# An antibody Fv against barstar

A tryptophan on a helix, next in sequence to an aspartate, marks the site this antibody Fv addresses on a bacterial barstar (barnase inhibitor). All complexes here are computer models, and the outcomes are predicted from them rather than measured.

Target: MDERREAIEIDLSAVTTPGELHTVLASALGFPDFYGRNWAAFWDAITGLVEMPRRLRLVGWAGFAAQLPDEARHLRGCLADALTQFPEWSAAVEAVEPSTAPDDGGW

Starting Fv: VH: QVQLVQSGAEVKKPGASVKVSCKGSGYDVDEYYIHWVRQAPGQRLEWIGEISFEDGETKYNQKFKGRVTLTVDISASTAYMELSSLRSEDTAVYYCARARGRQSFDIWGQGTLVTVSS VL: DVVMTQSPLSLPVTPGEPASISCRSSQSLLYRFGRTFLNWYLQKPGQSPQLLIYGASNRYSGVPDRFSGSGSGTDFTLKISRVEAEDVGVYYCMQTLEDPATFGQGTKVEIK

Co-folded model of the target and the binder:
């Protein structure tokens, strides 16, 4: 029986393009090599292809969301919808800042 | 409300092409694939292929490879299926359906009857 | 291609009685973490298909609780606990684990 990871931390602070975002997400969450690198594929992965952690900490959210607002909207929406539809297997998500910068509460 | 509205029925001759449209409304099309499925009279449903609105990436049933082209116009929230070199056995109702992943096709278009006759 | 086989192909029913439809796949549809890529659709006369069950056993939003799905691996069942007149139509199972996605032949349910 696999024991679910308690937390995974994903650093978004250096992400400047949608392609980089998908690379960072796929690496951190262990997506399979065939990952389609789009939001429908992301949904597939987090709801059925990998074991999500109990908590997912997104570091540098405020800067990321300001720079890539459409990607931030999609990422937040997918993670929130997954938690609603599959609460037993989905991550509770936290937005975190990498230093003394305050959390903007945008989650 | 979430809906997919397809273009109207078509009558074509063998060897021609047909292009069916599928316009989505009431949801964010970027997060979904559009799948195309057909149903010939008295036959089972048959998957044709899928396309992502977000990046235009496609996947085709090998049975139709070389004859089918799927495209999207993101600004119009519309997906298109073009089937070329039509034969009488291509007579069918063609459906589009959305899916957020591989789980399920939850909303379907109304269907487009394509009739191929000489 | 994964072959999906339904039985029966025709199912006359009496209103208020239970109905059961079988679907078998030529290979396992079970994936990681218990995820099963098996869906059920109903196509009512003159309409497009509508989703009933996803993931072998999960009812889609708005689907009455008289519909239930079960099974795993290669053998799946759709049950209707008490058939109503509005339930007539053709029921299809579909797998999406392997490309191409494939459907069963359909089971026509009608009131006798």
């Amino acid at each position: 029986m696999d024991e679910r990871r308690e937390a995974i931390e994903i650093d978004l602070s250096a992400v400047t393009t949608p392609g980089e975002l998908h690379t960072v997400l796929a690496s951190a969450l262990g997506f399979p090599d065939f990952y389609g690198r789009n939001w429908a594929a992301f949904w597939d992965a987090i709801t059925g292809l990998v074991e999500m952690p109990r908590r997912l900490r997104l570091v540098g959210w405020a800067g990321f969301a300001a720079q890539l607002p459409d990607e931030a909207r999609h990422l937040r929406g997918c993670l929130a919808d997954a938690l609603t539809q599959f609460p037993e297997w989905s991550a509770a998500v936290e937005a975190v800042e990498p230093s003394t910068a305050p959390d903007d509460g945008g989650w | 409300q979430v809906q997919l509205v397809q273009s109207g029925a078509e009558v074509k001759k063998p060897g021609a092409s047909v292009k069916v449209s599928c316009k989505g409304s009431g949801y964010d099309v970027d997060e979904y694939y559009i799948h195309w499925v057909r149903q010939a009279p008295g036959q089972r449903l048959e998957w044709i292929g899928e396309i992502s609105f977000e990046d235009g990436e496609t996947k085709y049933n090998q049975k139709f490879k070389g004859r089918v082209t799927l495209t999207v116009d993101i600004s119009a929230s519309t997906a298109y299926m073009e089937l070329s070199s039509l034969r009488s056995e291509d007579t069918a109702v063609y459906y589009c359906a959305r899916a957020r992943g591989r789980q399920s096709f939850d909303i379907w278009g109304q269907g487009t009857l394509v009739t191929v006759s000489s | 291609d994964v072959v999906m086989t339904q039985s029966p192909l025709s199912l006359p029913v009496t209103p208020g009685e239970p109905a059961s439809i079988s679907c078998r796949s030529s290979q396992s549809l079970l994936y990681r973490f218990g995820r099963t890529f098996l869906n059920w659709y109903l196509q009512k006369p003159g309409q497009s298909p509508q989703l009933l069950i996803y993931g072998a056993s999960n009812r889609y939003s708005g689907v009455p609780d008289r519909f239930s799905g079960s099974g795993s691996g290669t053998d799946f069942t759709l049950k209707i606990s008490r058939v109503e007149a509005e339930d007539v139509g053709v029921y299809y199972c579909m797998q999406t684990l392997e490309d191409p996605a494939t459907f069963g032949q359909g089971t026509k349910v009608e009131i006798k």

Binder residues carry HC (heavy chain) or LC (light chain) and are numbered sequentially along each chain; residues without a prefix are barstar's. Each mutant is compared with the parent sequence, the best design up to that point.

At the start, CDR-H3 lies against Trp43 and forms salt bridges with Asp44 and Asp81. CDR-H2 meets Asn38 and Trp39, CDR-H1 reaches Ala40, Arg73 and His74, and CDR-L1 covers Thr47 through Glu51.

## The Asn38 loop and its surroundings

HC S52A/E57Q ranks higher than the starting Fv and becomes the parent sequence. HC Glu57 has no lasting contact, whereas the glutamine hydrogen-bonds to the Gly36 backbone. HC position 52 only grazes Asn38 as either serine or alanine. An amide can donate a hydrogen bond where a carboxylate cannot, which may explain the gain, though neither edit is tested alone.

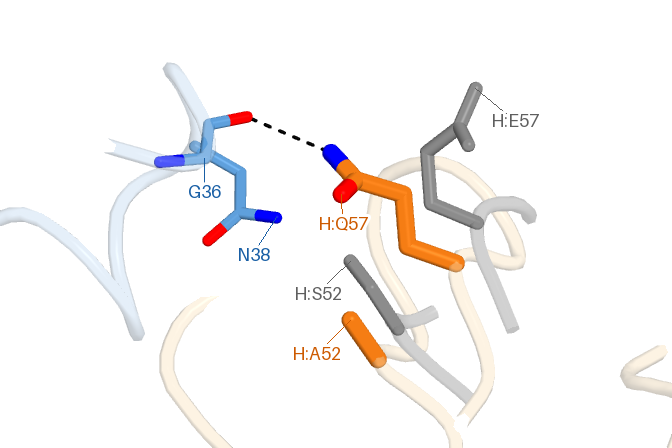
HC S52A/E57Q beside Gly36 and Asn38, with old side chains gray, new ones orange and target residues blue. These views use one predicted model apiece and draw its polar contacts as dashes; only those that persist from model to model count as bonds in the text.

HC D30E ranks about level with the parent sequence and is not kept. The aspartate brushes Trp39, Ala40 and His74, and the glutamate brushes only His74. Lengthening such a loosely engaged acid seems to matter little.

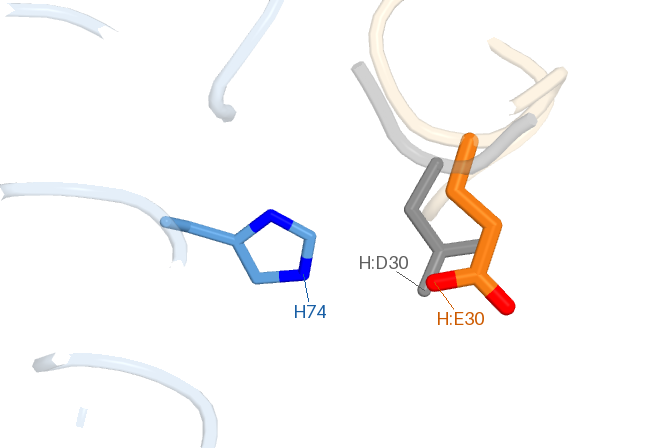
HC D30E near barstar's His74.

With HC E54A/LC Y31F, the design ranks lower. HC Ala54 still rests against Asn38 but cannot make the glutamate's hydrogen bond to the Trp39 backbone. LC Phe31 sits on Gly48, where the tyrosine sits on Leu49. The missing bond is a plausible cost, although the LC edit may contribute.

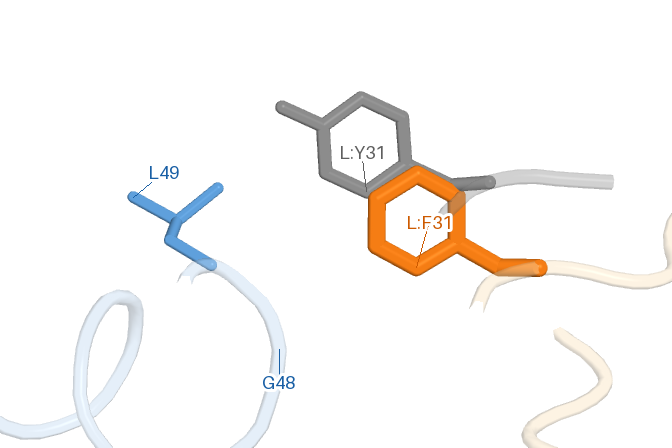
LC Y31F with Gly48 and Leu49.

HC D55N also ranks lower. The aspartate lies against Asn38 and hydrogen-bonds to it. The asparagine bonds instead to the Gly36 backbone, and HC Gln57 loses its own bond there. The two amides appear to compete for one partner, while an acid at HC position 55 stays with Asn38.

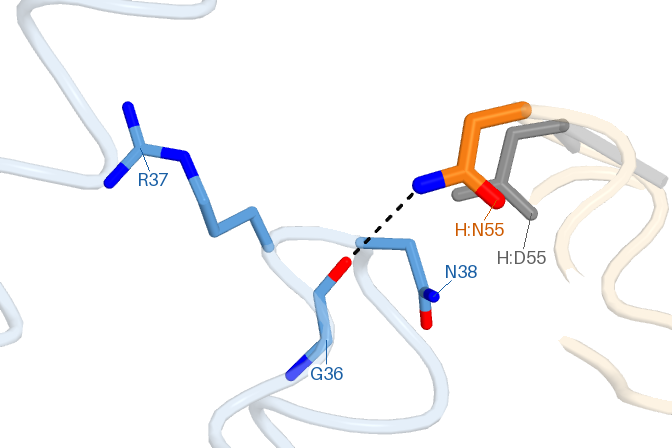
HC D55N beside Gly36, Arg37 and Asn38.

The mutant HC Q57L/G101R ranks far lower, and its complex cannot be modelled reliably. In the parent sequence, HC Gly101 lies just within reach of Ala40, Trp43 and Asp44, so an arginine may have no room. Leucine also lacks the amide with which HC Gln57 bonds to Gly36. Without a dependable structure, both explanations are conjecture.

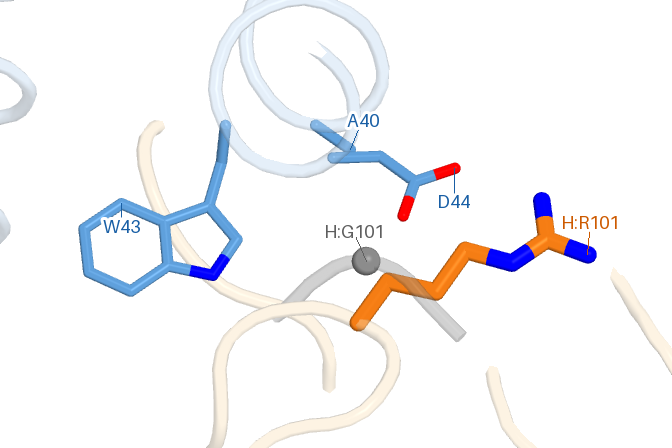
HC G101R with Ala40, Trp43 and Asp44.

HC A52Y ranks far lower. Where alanine hardly reaches Asn38, tyrosine presses on Asn38 and Ala40 and hydrogen-bonds to the Ala40 backbone. However, HC Glu54 loses its hold on Asn38 and Trp39, and HC Asp55 loses its bond to Asn38. The ring probably displaces interactions worth more than those it adds.

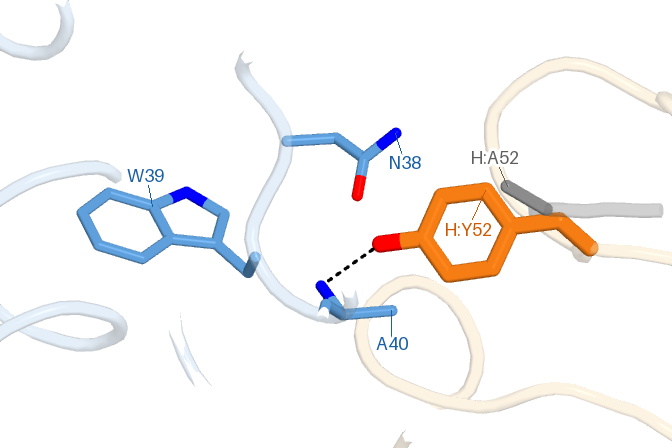
HC A52Y next to Asn38, Trp39 and Ala40.

## CDR-H1, His74 and Ala40

HC E31Y ranks higher and is carried forward. The glutamate touches and hydrogen-bonds to His74 alone. The tyrosine lies against Trp39, His74 and Cys78 and bonds to the His74 backbone, while HC Asp28 and HC Asp30 also pick up contacts with His74. This largely aromatic patch seems to suit a ring that covers surface and can still hydrogen-bond.

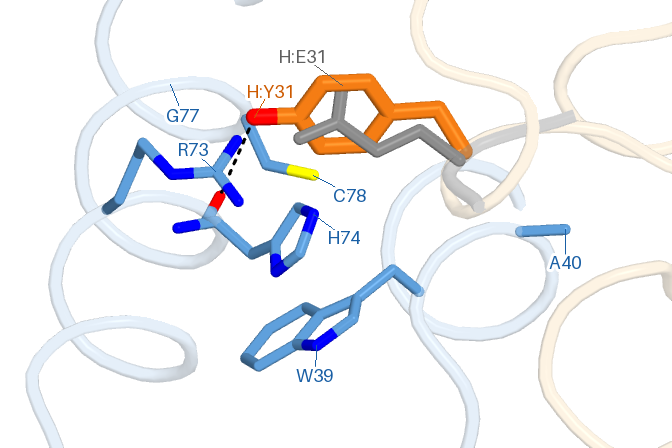
HC E31Y among target residues including Trp39, His74 and Cys78.

Adding HC Y33V/S104G gives a mutant that ranks higher and takes over as the parent sequence. Valine only skims Ala40, on which HC Tyr33 rests, and HC position 104 has no stable contact before or after. The gains lie elsewhere: HC Gln103 bonds to Trp43, LC Arg35 bonds to the Gly48 backbone, and LC Phe37 meets Leu49, although some contact with His74 and Asp81 is lost. Smaller residues may let the loops settle differently, but the credit cannot be divided between the edits.

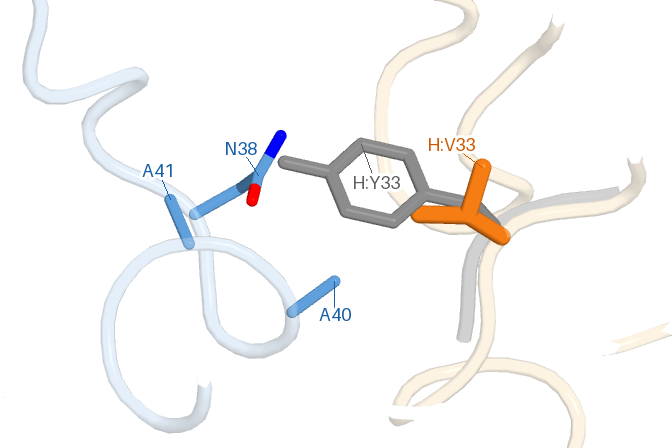
HC Y33V with Asn38, Ala40 and Ala41.

## From Trp39 to the Glu51 loop

HC E54Y/LC F33R ranks lower. HC Tyr54 stays on Asn38 and Trp39 but trades the Trp39 backbone bond for bonds to His22 and Glu71, and HC Tyr31 loses its Trp39 contact and His74 backbone bond. LC Arg33 leaves the phenylalanine's place on Leu49, Val50 and Glu51 to pair with Asp2 and lean on Trp89. Giving up that nonpolar packing may be part of the cost.

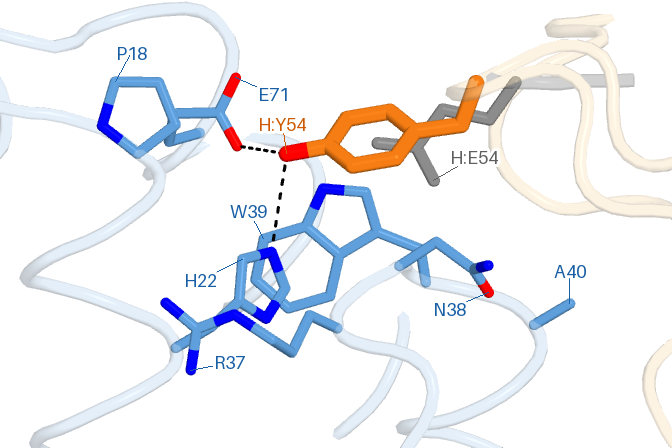
HC E54Y with target residues including His22, Asn38, Trp39 and Glu71.

The pair HC E54L/D55Q ranks far lower. HC Leu54 makes only glancing contact with Trp39 and His74, and HC Gln55 touches Asn38 without bonding to it. HC Tyr31 again loosens from Trp39 and His74. A new bond from HC Gln57 to Asn38 apparently cannot replace the hydrogen bonds of the two acids.

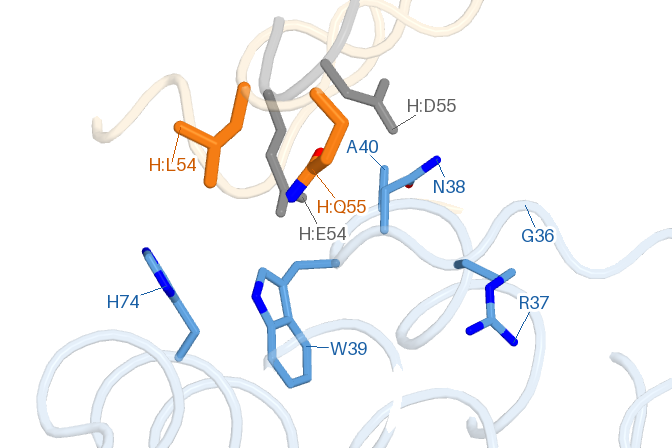
HC E54L/D55Q beside Gly36 through Ala40 and His74.

For HC A52H/R102K, the rank is lower. Histidine gains a hydrogen bond to Asn38 that alanine cannot offer. HC Lys102 remains against Asp44 and bonds to it through its own backbone, but the arginine's salt bridge is gone, as are the contacts of LC Arg35 with Gly48 and LC Phe37 with Leu49. Either the lost charge pair or added bulk at HC position 52 could be responsible.

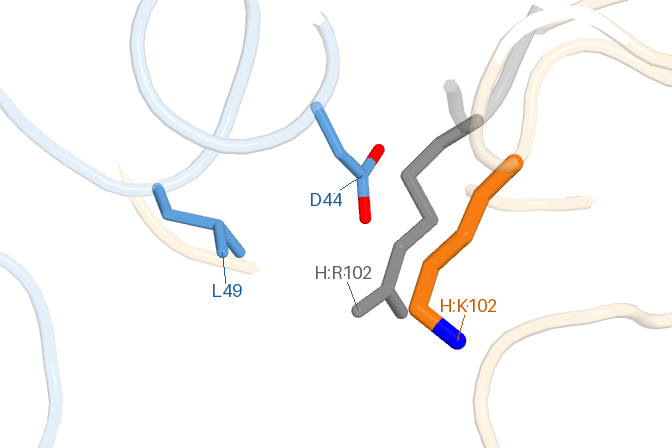
HC R102K with Asp44 and Leu49.

HC E54Y/LC R35Y ranks about the same, so the parent sequence stays. HC Tyr54 again bonds to His22 and Glu71 in place of Trp39, and HC Tyr31 again loses contacts. LC Tyr35 gives up the arginine's bond to Gly48, but holds Thr47 backbone to backbone and reaches Phe86. Gains and losses may cancel. Since HC E54Y is tolerated here, LC F33R becomes the likelier cause of the earlier drop, though this is unproven.

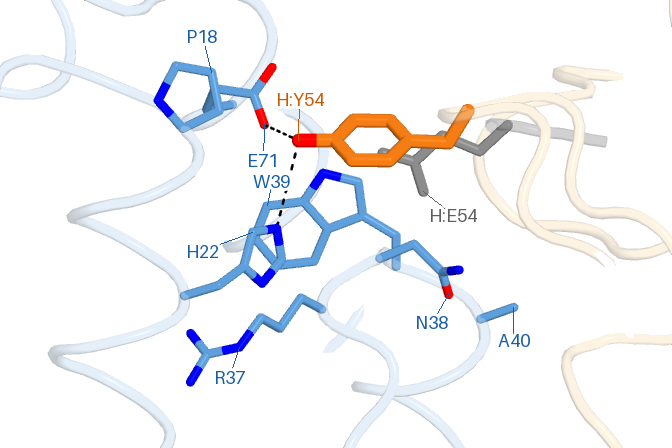
HC E54Y amid target residues including Pro18, His22, Trp39 and Glu71.

## The HC edge at Gly36 and His74

HC D28G/Q57Y ranks far lower. Glycine removes only a faint contact with His74, while tyrosine finds no stable partner to replace the glutamine's bond and packing at Gly36. The bonds from HC Tyr31 to His74 and HC Gln103 to Trp43 also disappear, despite new contacts around Thr47, Leu49 and Trp89. This fits a role for HC Gln57, though glycine may also make CDR-H1 more flexible.

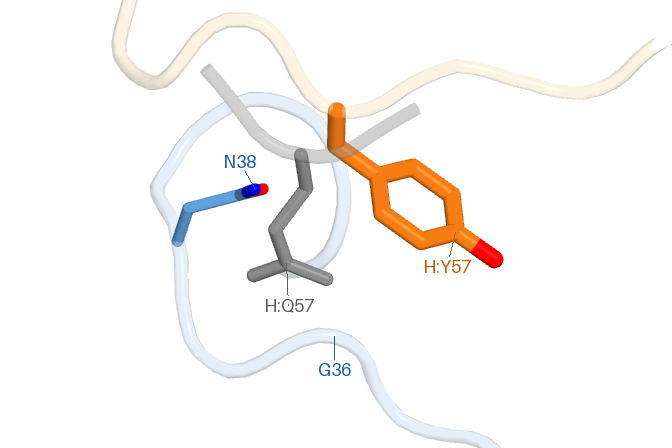
HC Q57Y near Gly36 and Asn38.

## CDR-H3 at Trp43 and CDR-L1 at Leu49

Combined as HC R100K/LC F33G, two edits give a mutant that ranks far lower. Lysine keeps the arginine's packing on Trp43 and salt bridge to Asp81, and its backbone adds a bond to Trp43. Glycine removes the ring covering Leu49, Val50 and Glu51, and LC Arg35 and LC Phe37 release Gly48 and Leu49, respectively. The contacts point to the missing phenylalanine, without clearing the lysine.

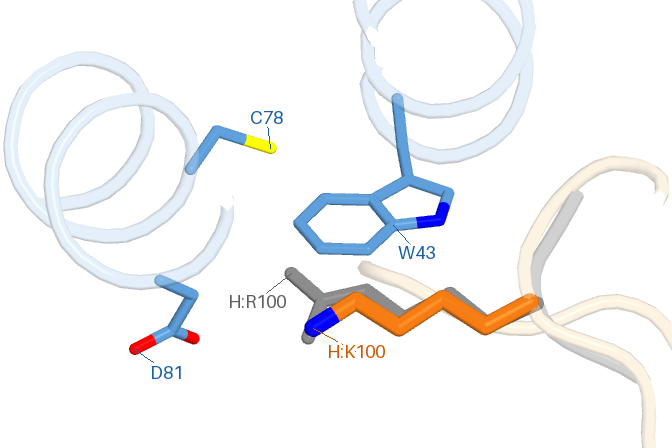
HC R100K with Trp43, Cys78 and Asp81.

HC R100M/LC R35M ranks far lower and yields no trustworthy model of the complex. Methionine cannot form the salt bridge between HC Arg100 and Asp81, and it lacks the side-chain donors of LC Arg35, which sits at the Thr47 and Gly48 backbone. Losing two positive charges against an acidic site is a reasonable suspect, but there are no contacts to confirm it.

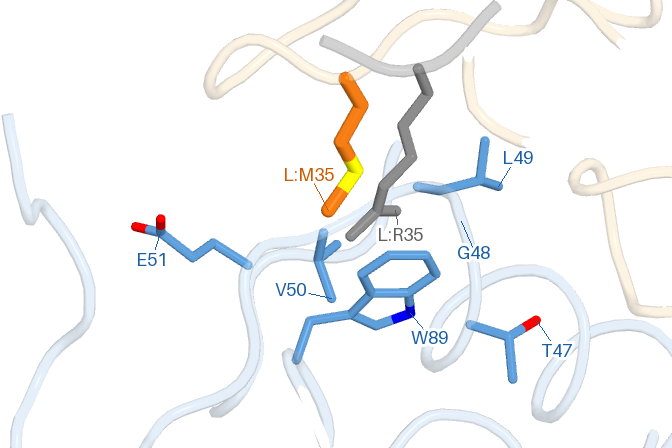
LC R35M with Thr47 through Glu51 and Trp89.

HC R100L/LC Y31G likewise ranks far lower, and the Fv shifts on barstar. HC Leu100 lies on Gln85 and Phe86 instead of Trp43 and Asp81, and LC Gly31 loses the tyrosine's contact with Leu49. HC Tyr31 slides from His74 to Gly77 and Asp81. One or both of the replaced side chains probably help to position the whole binder.

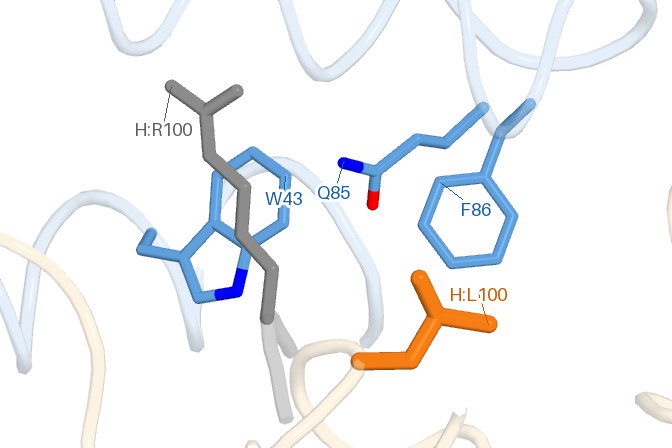
HC R100L with Trp43, Gln85 and Phe86, the old binder superimposed on the new pose.

## The whole interface

The best design carries HC E31Y/Y33V/S52A/E57Q/S104G with an unchanged LC. It ranks far higher than the starting Fv, and its interface is predicted with confidence.

Final Fv: VH: QVQLVQSGAEVKKPGASVKVSCKGSGYDVDYYVIHWVRQAPGQRLEWIGEIAFEDGQTKYNQKFKGRVTLTVDISASTAYMELSSLRSEDTAVYYCARARGRQGFDIWGQGTLVTVSS VL: DVVMTQSPLSLPVTPGEPASISCRSSQSLLYRFGRTFLNWYLQKPGQSPQLLIYGASNRYSGVPDRFSGSGSGTDFTLKISRVEAEDVGVYYCMQTLEDPATFGQGTKVEIK

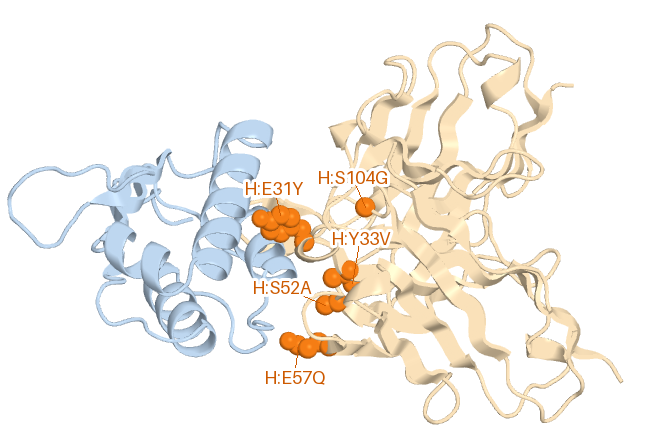
The final complex, with barstar pale blue, the Fv pale orange and side chains that differ from the start as orange spheres.

The predictions favor an aromatic ring at HC position 31, where tyrosine covers Trp39, His74 and Cys78. Along Gly36 to Trp39 they favor well-matched hydrogen-bonding groups: an amide at HC position 57, aspartate at HC position 55 and glutamate at HC position 54, where tyrosine is tolerated in one pairing. Small residues at HC positions 33, 52 and 104 accompany the gains.

The rest of the modelled interface is probed only through paired edits. It favors HC Arg100 and HC Arg102 opposite Asp81 and Asp44, hydrogen bonds from HC Gln103 to Trp43 and from LC position 35 to Thr47, and the rings of LC Tyr31, LC Phe33 and LC Phe37 around Leu49. The predictions argue against bulk at HC position 52 and possibly HC position 101, neutralizing HC Asp55 or HC Arg100, and stripping the aromatic side chains from CDR-L1.